The target is a protein annotated as ammonia monooxygenase, and the sequence used here may be a single domain of it. Its binding site is made mostly of beta strands, one with an exposed edge, together with nearby loops and both ends of the chain.

Target sequence: MSGFVRLSPVLERSGDKIFFECPGCQMLHGINVESDAYPRWTWNGSVDRPTFQPSVLVRYPWRLLASGEREQVTCHSFVTDGRIQFLDDCTHALAGQTVDLPELES

The starting design is a minibinder of 75 residues: DLIEKIYEKALEIAKELKKKGKYGKYKLPKSLEYKDKDGKYTVYLKITPKFIKILISRYKNDTIIEYAFELNFKN

The predicted pose of the binder on its target:
């Protein structure tokens, strides 16, 4: 069992992955930036205003809702200079919008 | 049925942590990682007094494939 290490108000690390909160999914997204394993994202090294390349595509074949129902989610975004730009193929409410990365919970 | 097995084990661990008041975010150890022909699943927990969130994550090519579970507790 290992924990997470806070890097900034908007980023944290666990193992080889850097995590940010996605306001569209209301879940963390973790991306591999430092290993030679595939896939790997390029990071500008900024913990306060991160840029990751290429886009981040997350697909949830299902998420279990409190009702017992399941939903499929697609979240496709660019993270640039501390902002997250959601592409139009997102299935959540922030599709097509760009917002600041939210602060992680203390 | 593999995802359900992962979920049940992760929930057992998360409930024990919550009962002990060990709130926070966790990555489950490699000894509990699961594998199939499509890759290795990594499991993350977020535990607060109000909820347990479980995230089961893998890569498929350059796409992140995730299964998410949220249980809310009325206190």
């Amino acid at each position: 069992m290992s924990g997470f290490v806070r890097l900034s108000p908007v980023l944290e690390r666990s193992g080889d992955k850097i995590f940010f909160e996605c306001p569209g999914c209301q879940m963390l997204h973790g991306i591999n930036v430092e290993s030679d394993a595939y896939p790997r994202w390029t990071w500008n090294g900024s913990v306060d205003r991160p840029t990751f390349q290429p886009s981040v595509l997350v697909r949830y074949p299902w998420r279990l809702l409190a009702s017992g129902e399941r939903e499929q989610v697609t979240c496709h975004s660019f993270v640039t200079d501390g902002r997250i730009q959601f592409l139009d193929d997102c299935t959540h409410a922030l599709a097509g919008q760009t917002v600041d990365l939210p602060e992680l919970e203390s | 049925d593999l995802i359900e097995k992962i979920y049940e084990k992760a929930l057992e661990i998360a409930k024990e942590l919550k009962k002990k008041g060990k709130y926070g975010k966790y990555k489950l150890p490699k000894s509990l990682e699961y594998k199939d022909k499509d890759g290795k699943y990594t499991v993350y927990l977020k535990i607060t007094p109000k909820f347990i969130k479980i995230l089961i994550s893998r890569y498929k090519n350059d796409t992140i494939i995730e299964y998410a579970f949220e249980l809310n507790f009325k206190n």

All structures and binding outcomes here are computer predictions, not measurements.

At the start, the binder's fourth strand, Thr63 to Phe69, runs along target Leu57 to Leu64 and pairs with that stretch through backbone hydrogen bonds. Its first strand meets the target's N-terminus, while the two middle strands contribute side chains. Each mutant is made from, and compared with, the best design so far, called the parent.

The first mutant changes Ile64 to Val and Tyr67 to Ala, both on the binder's fourth strand. Ile64 rests on target Trp41 and Val58, and Tyr67 on target Pro61 and Trp62. The prediction for the pair: a worse binder. Val64 keeps the same partners, but Ala67 only grazes Trp62. Loss of the aromatic ring is the likelier cause, although the two changes are not separated.

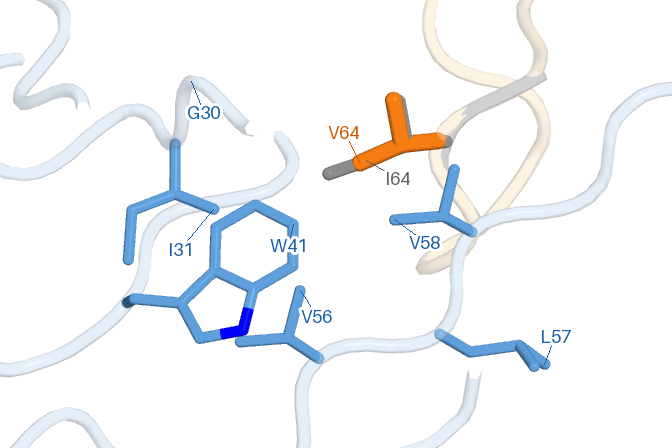
Binder Ile64 to Val, with the old side chain in gray, the new one in orange, and target residues including Trp41 and Val58 in blue. These views use one predicted model apiece and draw its polar contacts as dashes; the text goes by what most predictions agree on, which may be fewer bonds.

Next, binder Ala68 changes to Lys. This fourth-strand alanine sits against target Tyr60 and Arg63 and shares a backbone hydrogen bond with target Leu64. All told, the mutant is predicted to bind far more weakly. Lys68 touches target Met27 and Tyr60, but both the Arg63 contact and the backbone bond are gone. A long, charged side chain probably cannot fit here without prying the strands apart.

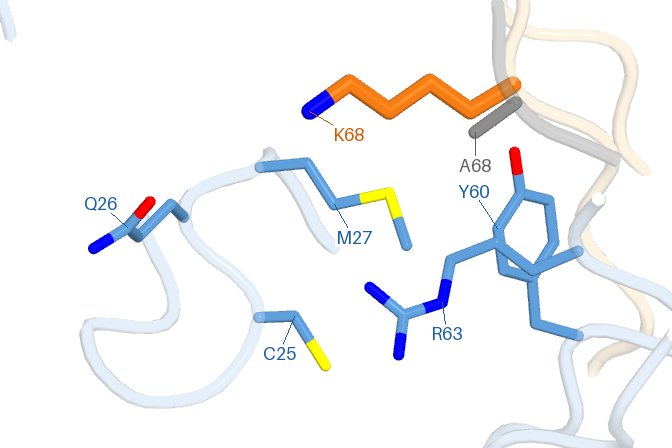
Binder Ala68 to Lys, beside target Met27, Tyr60 and Arg63.

Binder Lys27 to Leu, on the first strand, comes with Ile65 to Trp, on the fourth. Lys27 bonds through its backbone to target Ser2, and Ile65 lies on target Pro61. According to the structural model, these changes decrease binding. Both contacts survive, while Leu27 adds packing against Ser2 and Trp65 reaches target Arg59. Binder Lys25 leaves target Leu28, but the contacts offer no clear explanation for the decline.

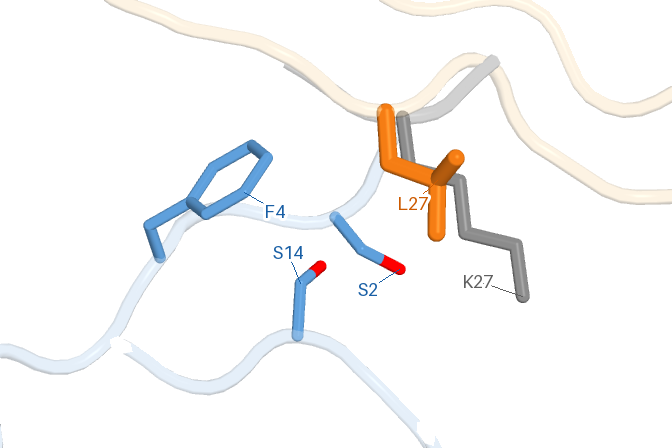
Binder Lys27 to Leu, near target Ser2, Phe4 and Ser14.

Further along the fourth strand, binder Phe69, which touches target Trp62 and Leu64, changes to Leu. The computed effect on binding is favorable. Leu69 retains only the Leu64 contact, but elsewhere binder Tyr59 gains hydrogen bonds to the backbone of target Gly30 and Asn32, and binder Leu17 meets target Met1. The smaller side chain may let the whole sheet settle more comfortably. Leu69 is carried forward.

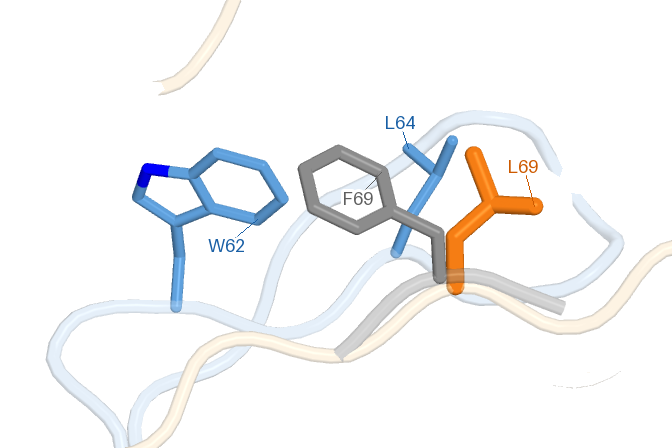
Binder Phe69 to Leu, with target Trp62 and Leu64.

Binder Tyr67 to Leu replaces the ring that covers target Pro61 and Trp62. The modelled result: a worse binder. Leucine still touches both residues, though binder Leu17 and Pro29 lose target Met1. Hydrophobicity alone seems insufficient, perhaps because a flat ring fits against proline and tryptophan better than a branched chain does.

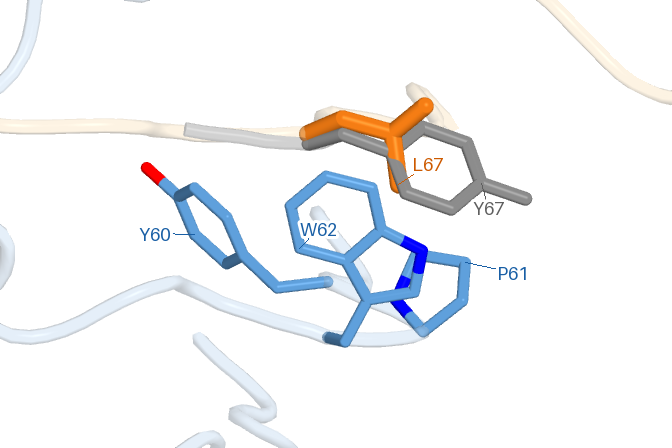
Binder Tyr67 to Leu, with target Tyr60, Pro61 and Trp62.

Next door, binder Glu66 changes to Ala. The glutamate lies against target Val58 and Tyr60, hydrogen-bonds to the latter, and pairs with the backbone of target Arg59. On balance, this mutant is expected to bind about as well as the parent. Ala66 keeps the backbone bond and the packing against Tyr60 while giving up the rest. The glutamate's extra contacts may only just repay the cost of bringing a charge into the interface. The parent stays as it is.

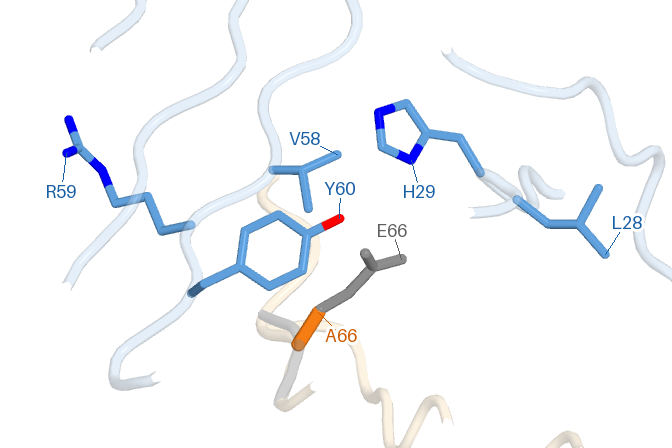
Binder Glu66 to Ala, near target Val58, Arg59 and Tyr60.

Binder Lys27 to Gly is paired with Leu28 to Val, in the adjoining loop. Lys27 makes its backbone bond to target Ser2, and Leu28 leans on target Met1. In the model, the pair reduces binding. Gly27 preserves the bond, but Val28 hardly reaches Met1, and binder Tyr59 loses contacts with target Gly30 and Asn32. A more flexible strand or a shorter loop side chain could each be responsible.

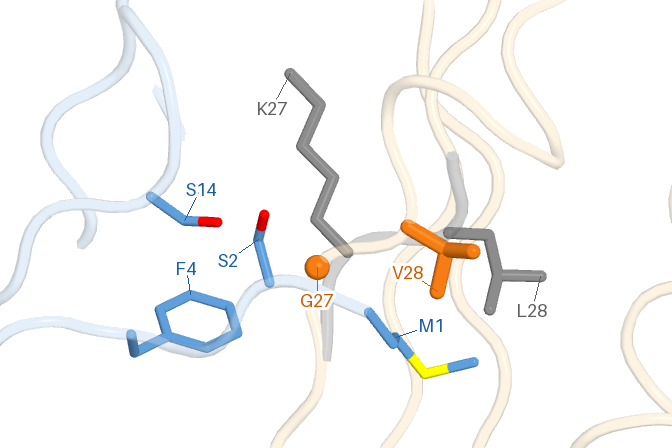
Binder Lys27 to Gly and Leu28 to Val, with target Met1, Ser2 and Phe4.

Another mutant combines binder Leu28 to Val with Tyr67 to His. In the parent, the leucine touches target Met1 and the tyrosine covers target Pro61 and Trp62. The predicted effect is unfavorable. His67 keeps both partners, but Val28 has no lasting contact, and binder Leu17, Tyr26 and Pro29 also let go of Met1. Either that loosening or the smaller, more polar ring may account for the loss.

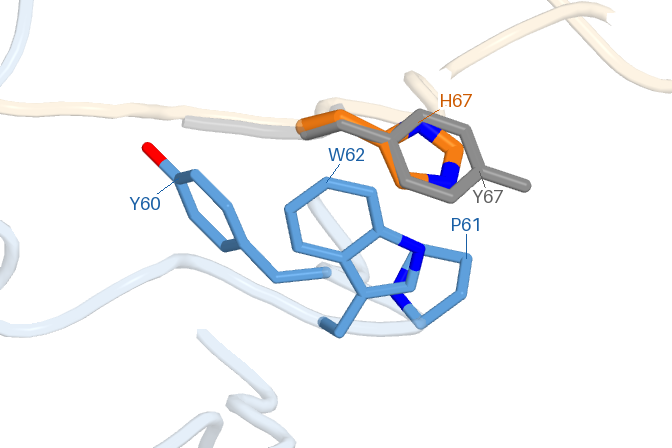
Binder Tyr67 to His, with target Tyr60, Pro61 and Trp62.

Binder Tyr67 to Gln exchanges the ring on target Pro61 and Trp62 for a flexible amide. The prediction: a far worse binder. Gln67 holds only Pro61. Binder Ile3 also loses target Trp62, and binder Lys53 loses its hydrogen bond to the backbone of target Gln26. Uncovering the tryptophan probably explains why this costs more than leucine does.

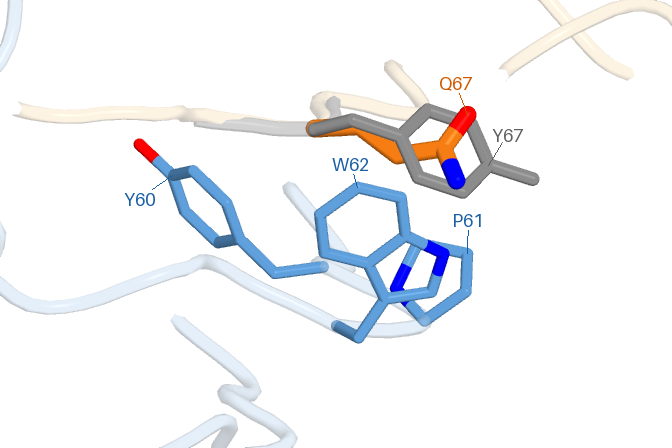
Binder Tyr67 to Gln, with target Tyr60, Pro61 and Trp62.

On the second strand, binder Lys46, which forms a salt bridge with target Glu105, changes to Arg. Overall, the mutant's predicted binding is about the same. Arg46 bridges to both Glu21 and Glu105 of the target, while binder Tyr59 loses contacts with target Gly30 and Asn32. The gain and the losses may cancel, and the parent keeps its lysine.

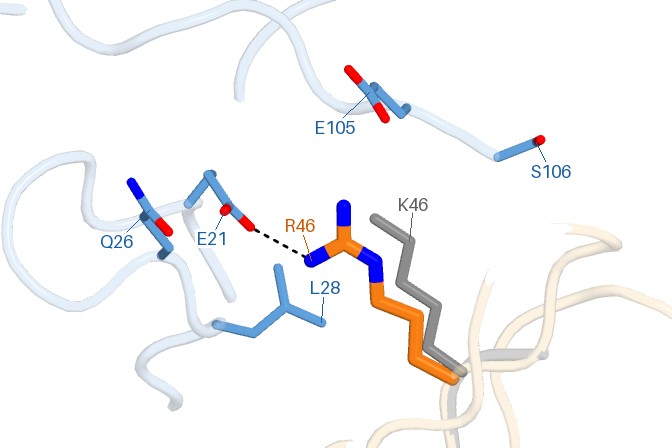
Binder Lys46 to Arg, near target Glu21, Leu28 and Glu105.

Binder Tyr67 to His and Ala68 to Pro alter adjacent positions. Tyr67 covers target Pro61 and Trp62, while Ala68 nestles among target Met27, Tyr60 and Arg63 and bonds to the backbone of target Leu64. According to the structural model, the changes greatly decrease binding. His67 retains only Pro61, and Pro68 only Met27. Proline has no amide hydrogen and suits a paired strand poorly, so it plausibly disrupts this stretch, though histidine may share the blame.

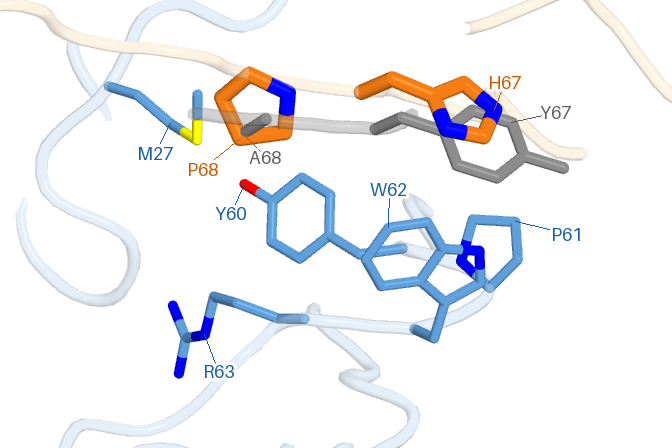
Binder Ala68 to Pro and Tyr67 to His, with target Met27, Tyr60, Pro61, Trp62 and Arg63.

Binder Lys46 to Arg now comes with Glu66 to Ser. Lys46 pairs with target Glu105, and Glu66 contacts target Val58, Tyr60 and the backbone of Arg59. The computed call is favorable. Arg46 bridges to target Glu21 and Glu105 and also lies against target Leu28. Ser66 keeps the backbone bond and the Tyr60 packing, and binder Lys53 gains target Met27. Arg46 alone and Ala66 alone are each about neutral, so the benefit may come from serine itself or from the combination. Both changes join the parent.

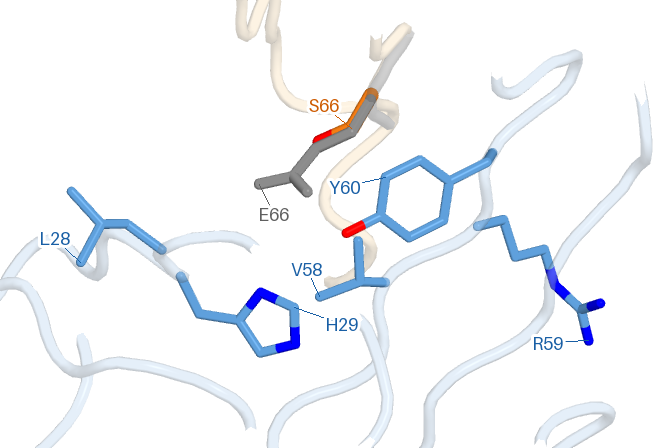
Binder Glu66 to Ser, near target Val58, Arg59 and Tyr60.

Binder Asp62 to Glu, in the loop before the fourth strand, is combined with Leu69 to Val. Asp62 hydrogen-bonds to target Tyr38, and Leu69 touches target Leu64. The modelled result: a better binder. Glu62 keeps its bond and now also rests against Tyr38, while Val69 touches both Trp62 and Leu64 of the target. Binder Leu28 and Pro29 leave target Met1. Glutamate's longer reach and valine's preference for strands are both plausible contributors, and both changes are carried forward.

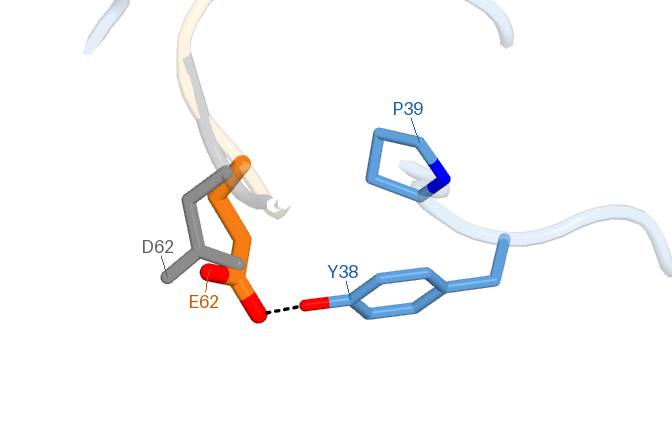
Binder Asp62 to Glu, with target Tyr38 and Pro39.

Binder Tyr26 to Ser, on the first strand, accompanies Ala68 to Pro. In this parent, Tyr26 touches target Ser2, and Ala68 sits among target Met27, Tyr60 and Arg63, with backbone bonds to target Trp62 and Leu64. All told, the mutant is expected to bind far more weakly. Ser26 merely brushes the target's N-terminus, and Pro68 loses Arg63 and the backbone bonds. The binder's helix also loses its contacts, from Ile3 to target Trp62 and from Glu4 to target Arg70. Broken strand pairing is the likely common cause in both proline mutants, although neither tests proline alone.

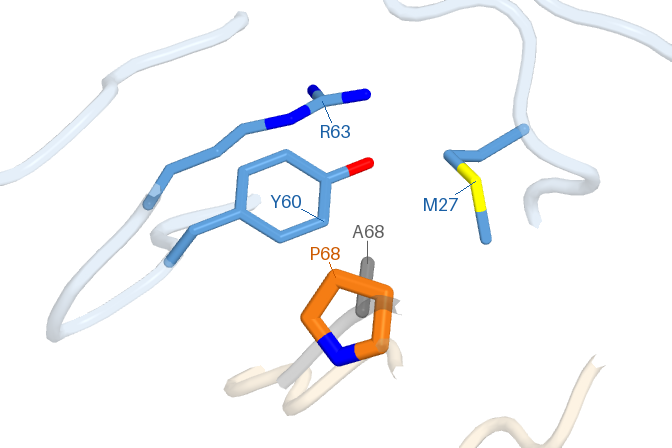
Binder Ala68 to Pro, with target Met27, Tyr60 and Arg63.

Binder Arg46 to Asn is paired with Ile64 to Phe. Arg46 engages target Glu21, Glu105 and Leu28, and Ile64 rests on target Trp41 and Val58. The model has these changes decreasing binding. Phe64 spreads further, onto target Gly30, Ile31 and Val56, but Asn46 makes no stable contact. The lost salt bridges may outweigh the added packing, or the ring may crowd its pocket.

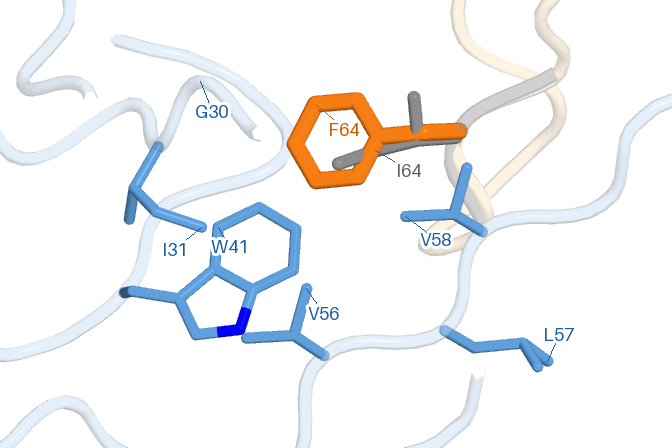
Binder Ile64 to Phe, among target Gly30, Ile31, Trp41, Val56 and Val58.

Binder Leu28 to Tyr comes with Lys53 to Leu, on the third strand. By now the loop leucine has no regular partner, while Lys53 touches target Met27 and hydrogen-bonds to the backbone of target Gln26. The predicted effect is unfavorable. Tyr28 finds no partner either, and Leu53 keeps Met27 but cannot supply the hydrogen bond. Binder Arg46 also loses its salt bridge to target Glu21. These polar losses are a reasonable explanation, though an effect of the tyrosine cannot be excluded.

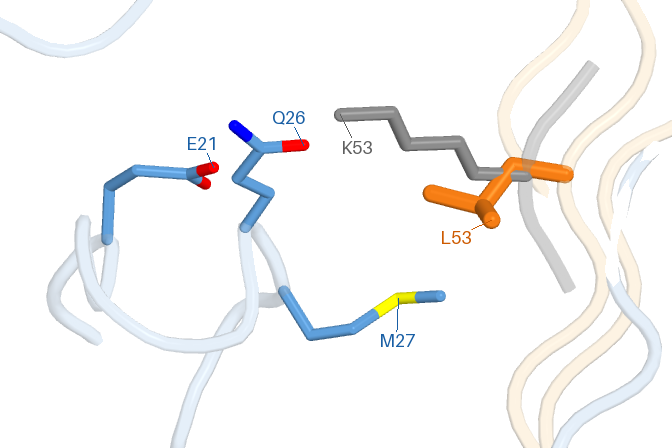
Binder Lys53 to Leu, near target Glu21, Gln26 and Met27.

The best design overall differs from the start by Lys46 to Arg, Asp62 to Glu, Glu66 to Ser and Phe69 to Val. It is predicted to bind far better than the starting design, and its interface is modelled with confidence.

Final sequence: DLIEKIYEKALEIAKELKKKGKYGKYKLPKSLEYKDKDGKYTVYLRITPKFIKILISRYKNETIISYAVELNFKN

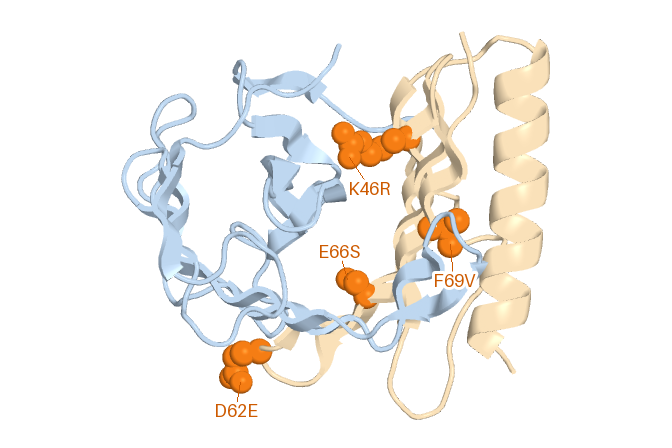
The final complex, with the target in pale blue, the binder in pale orange, and the side chains that differ from the start as orange spheres.

Against this target, the predictions favor an unbroken binder strand paired with target Leu57 to Leu64. Along that strand they favor isoleucine at position 64 against target Trp41 and Val58, tyrosine at 67 over target Pro61 and Trp62, and alanine at 68, where the backbones meet. Binder position 66 can be small, and 69 does better with a modest aliphatic side chain than with phenylalanine.

Around the strand, the favored design places Arg46 between target Glu21 and Glu105, Lys53 at the backbone of target Gln26, and Glu62 on target Tyr38, although the support for each comes from paired changes. The predictions argue most strongly against lysine at binder position 68, probably proline there too, and glutamine at 67, where every mutant lacking the tyrosine falls behind. They also give no reason to add bulk for its own sake, since the mutants carrying Phe64 or Trp65 touch more of the target at those positions yet are predicted to bind more weakly.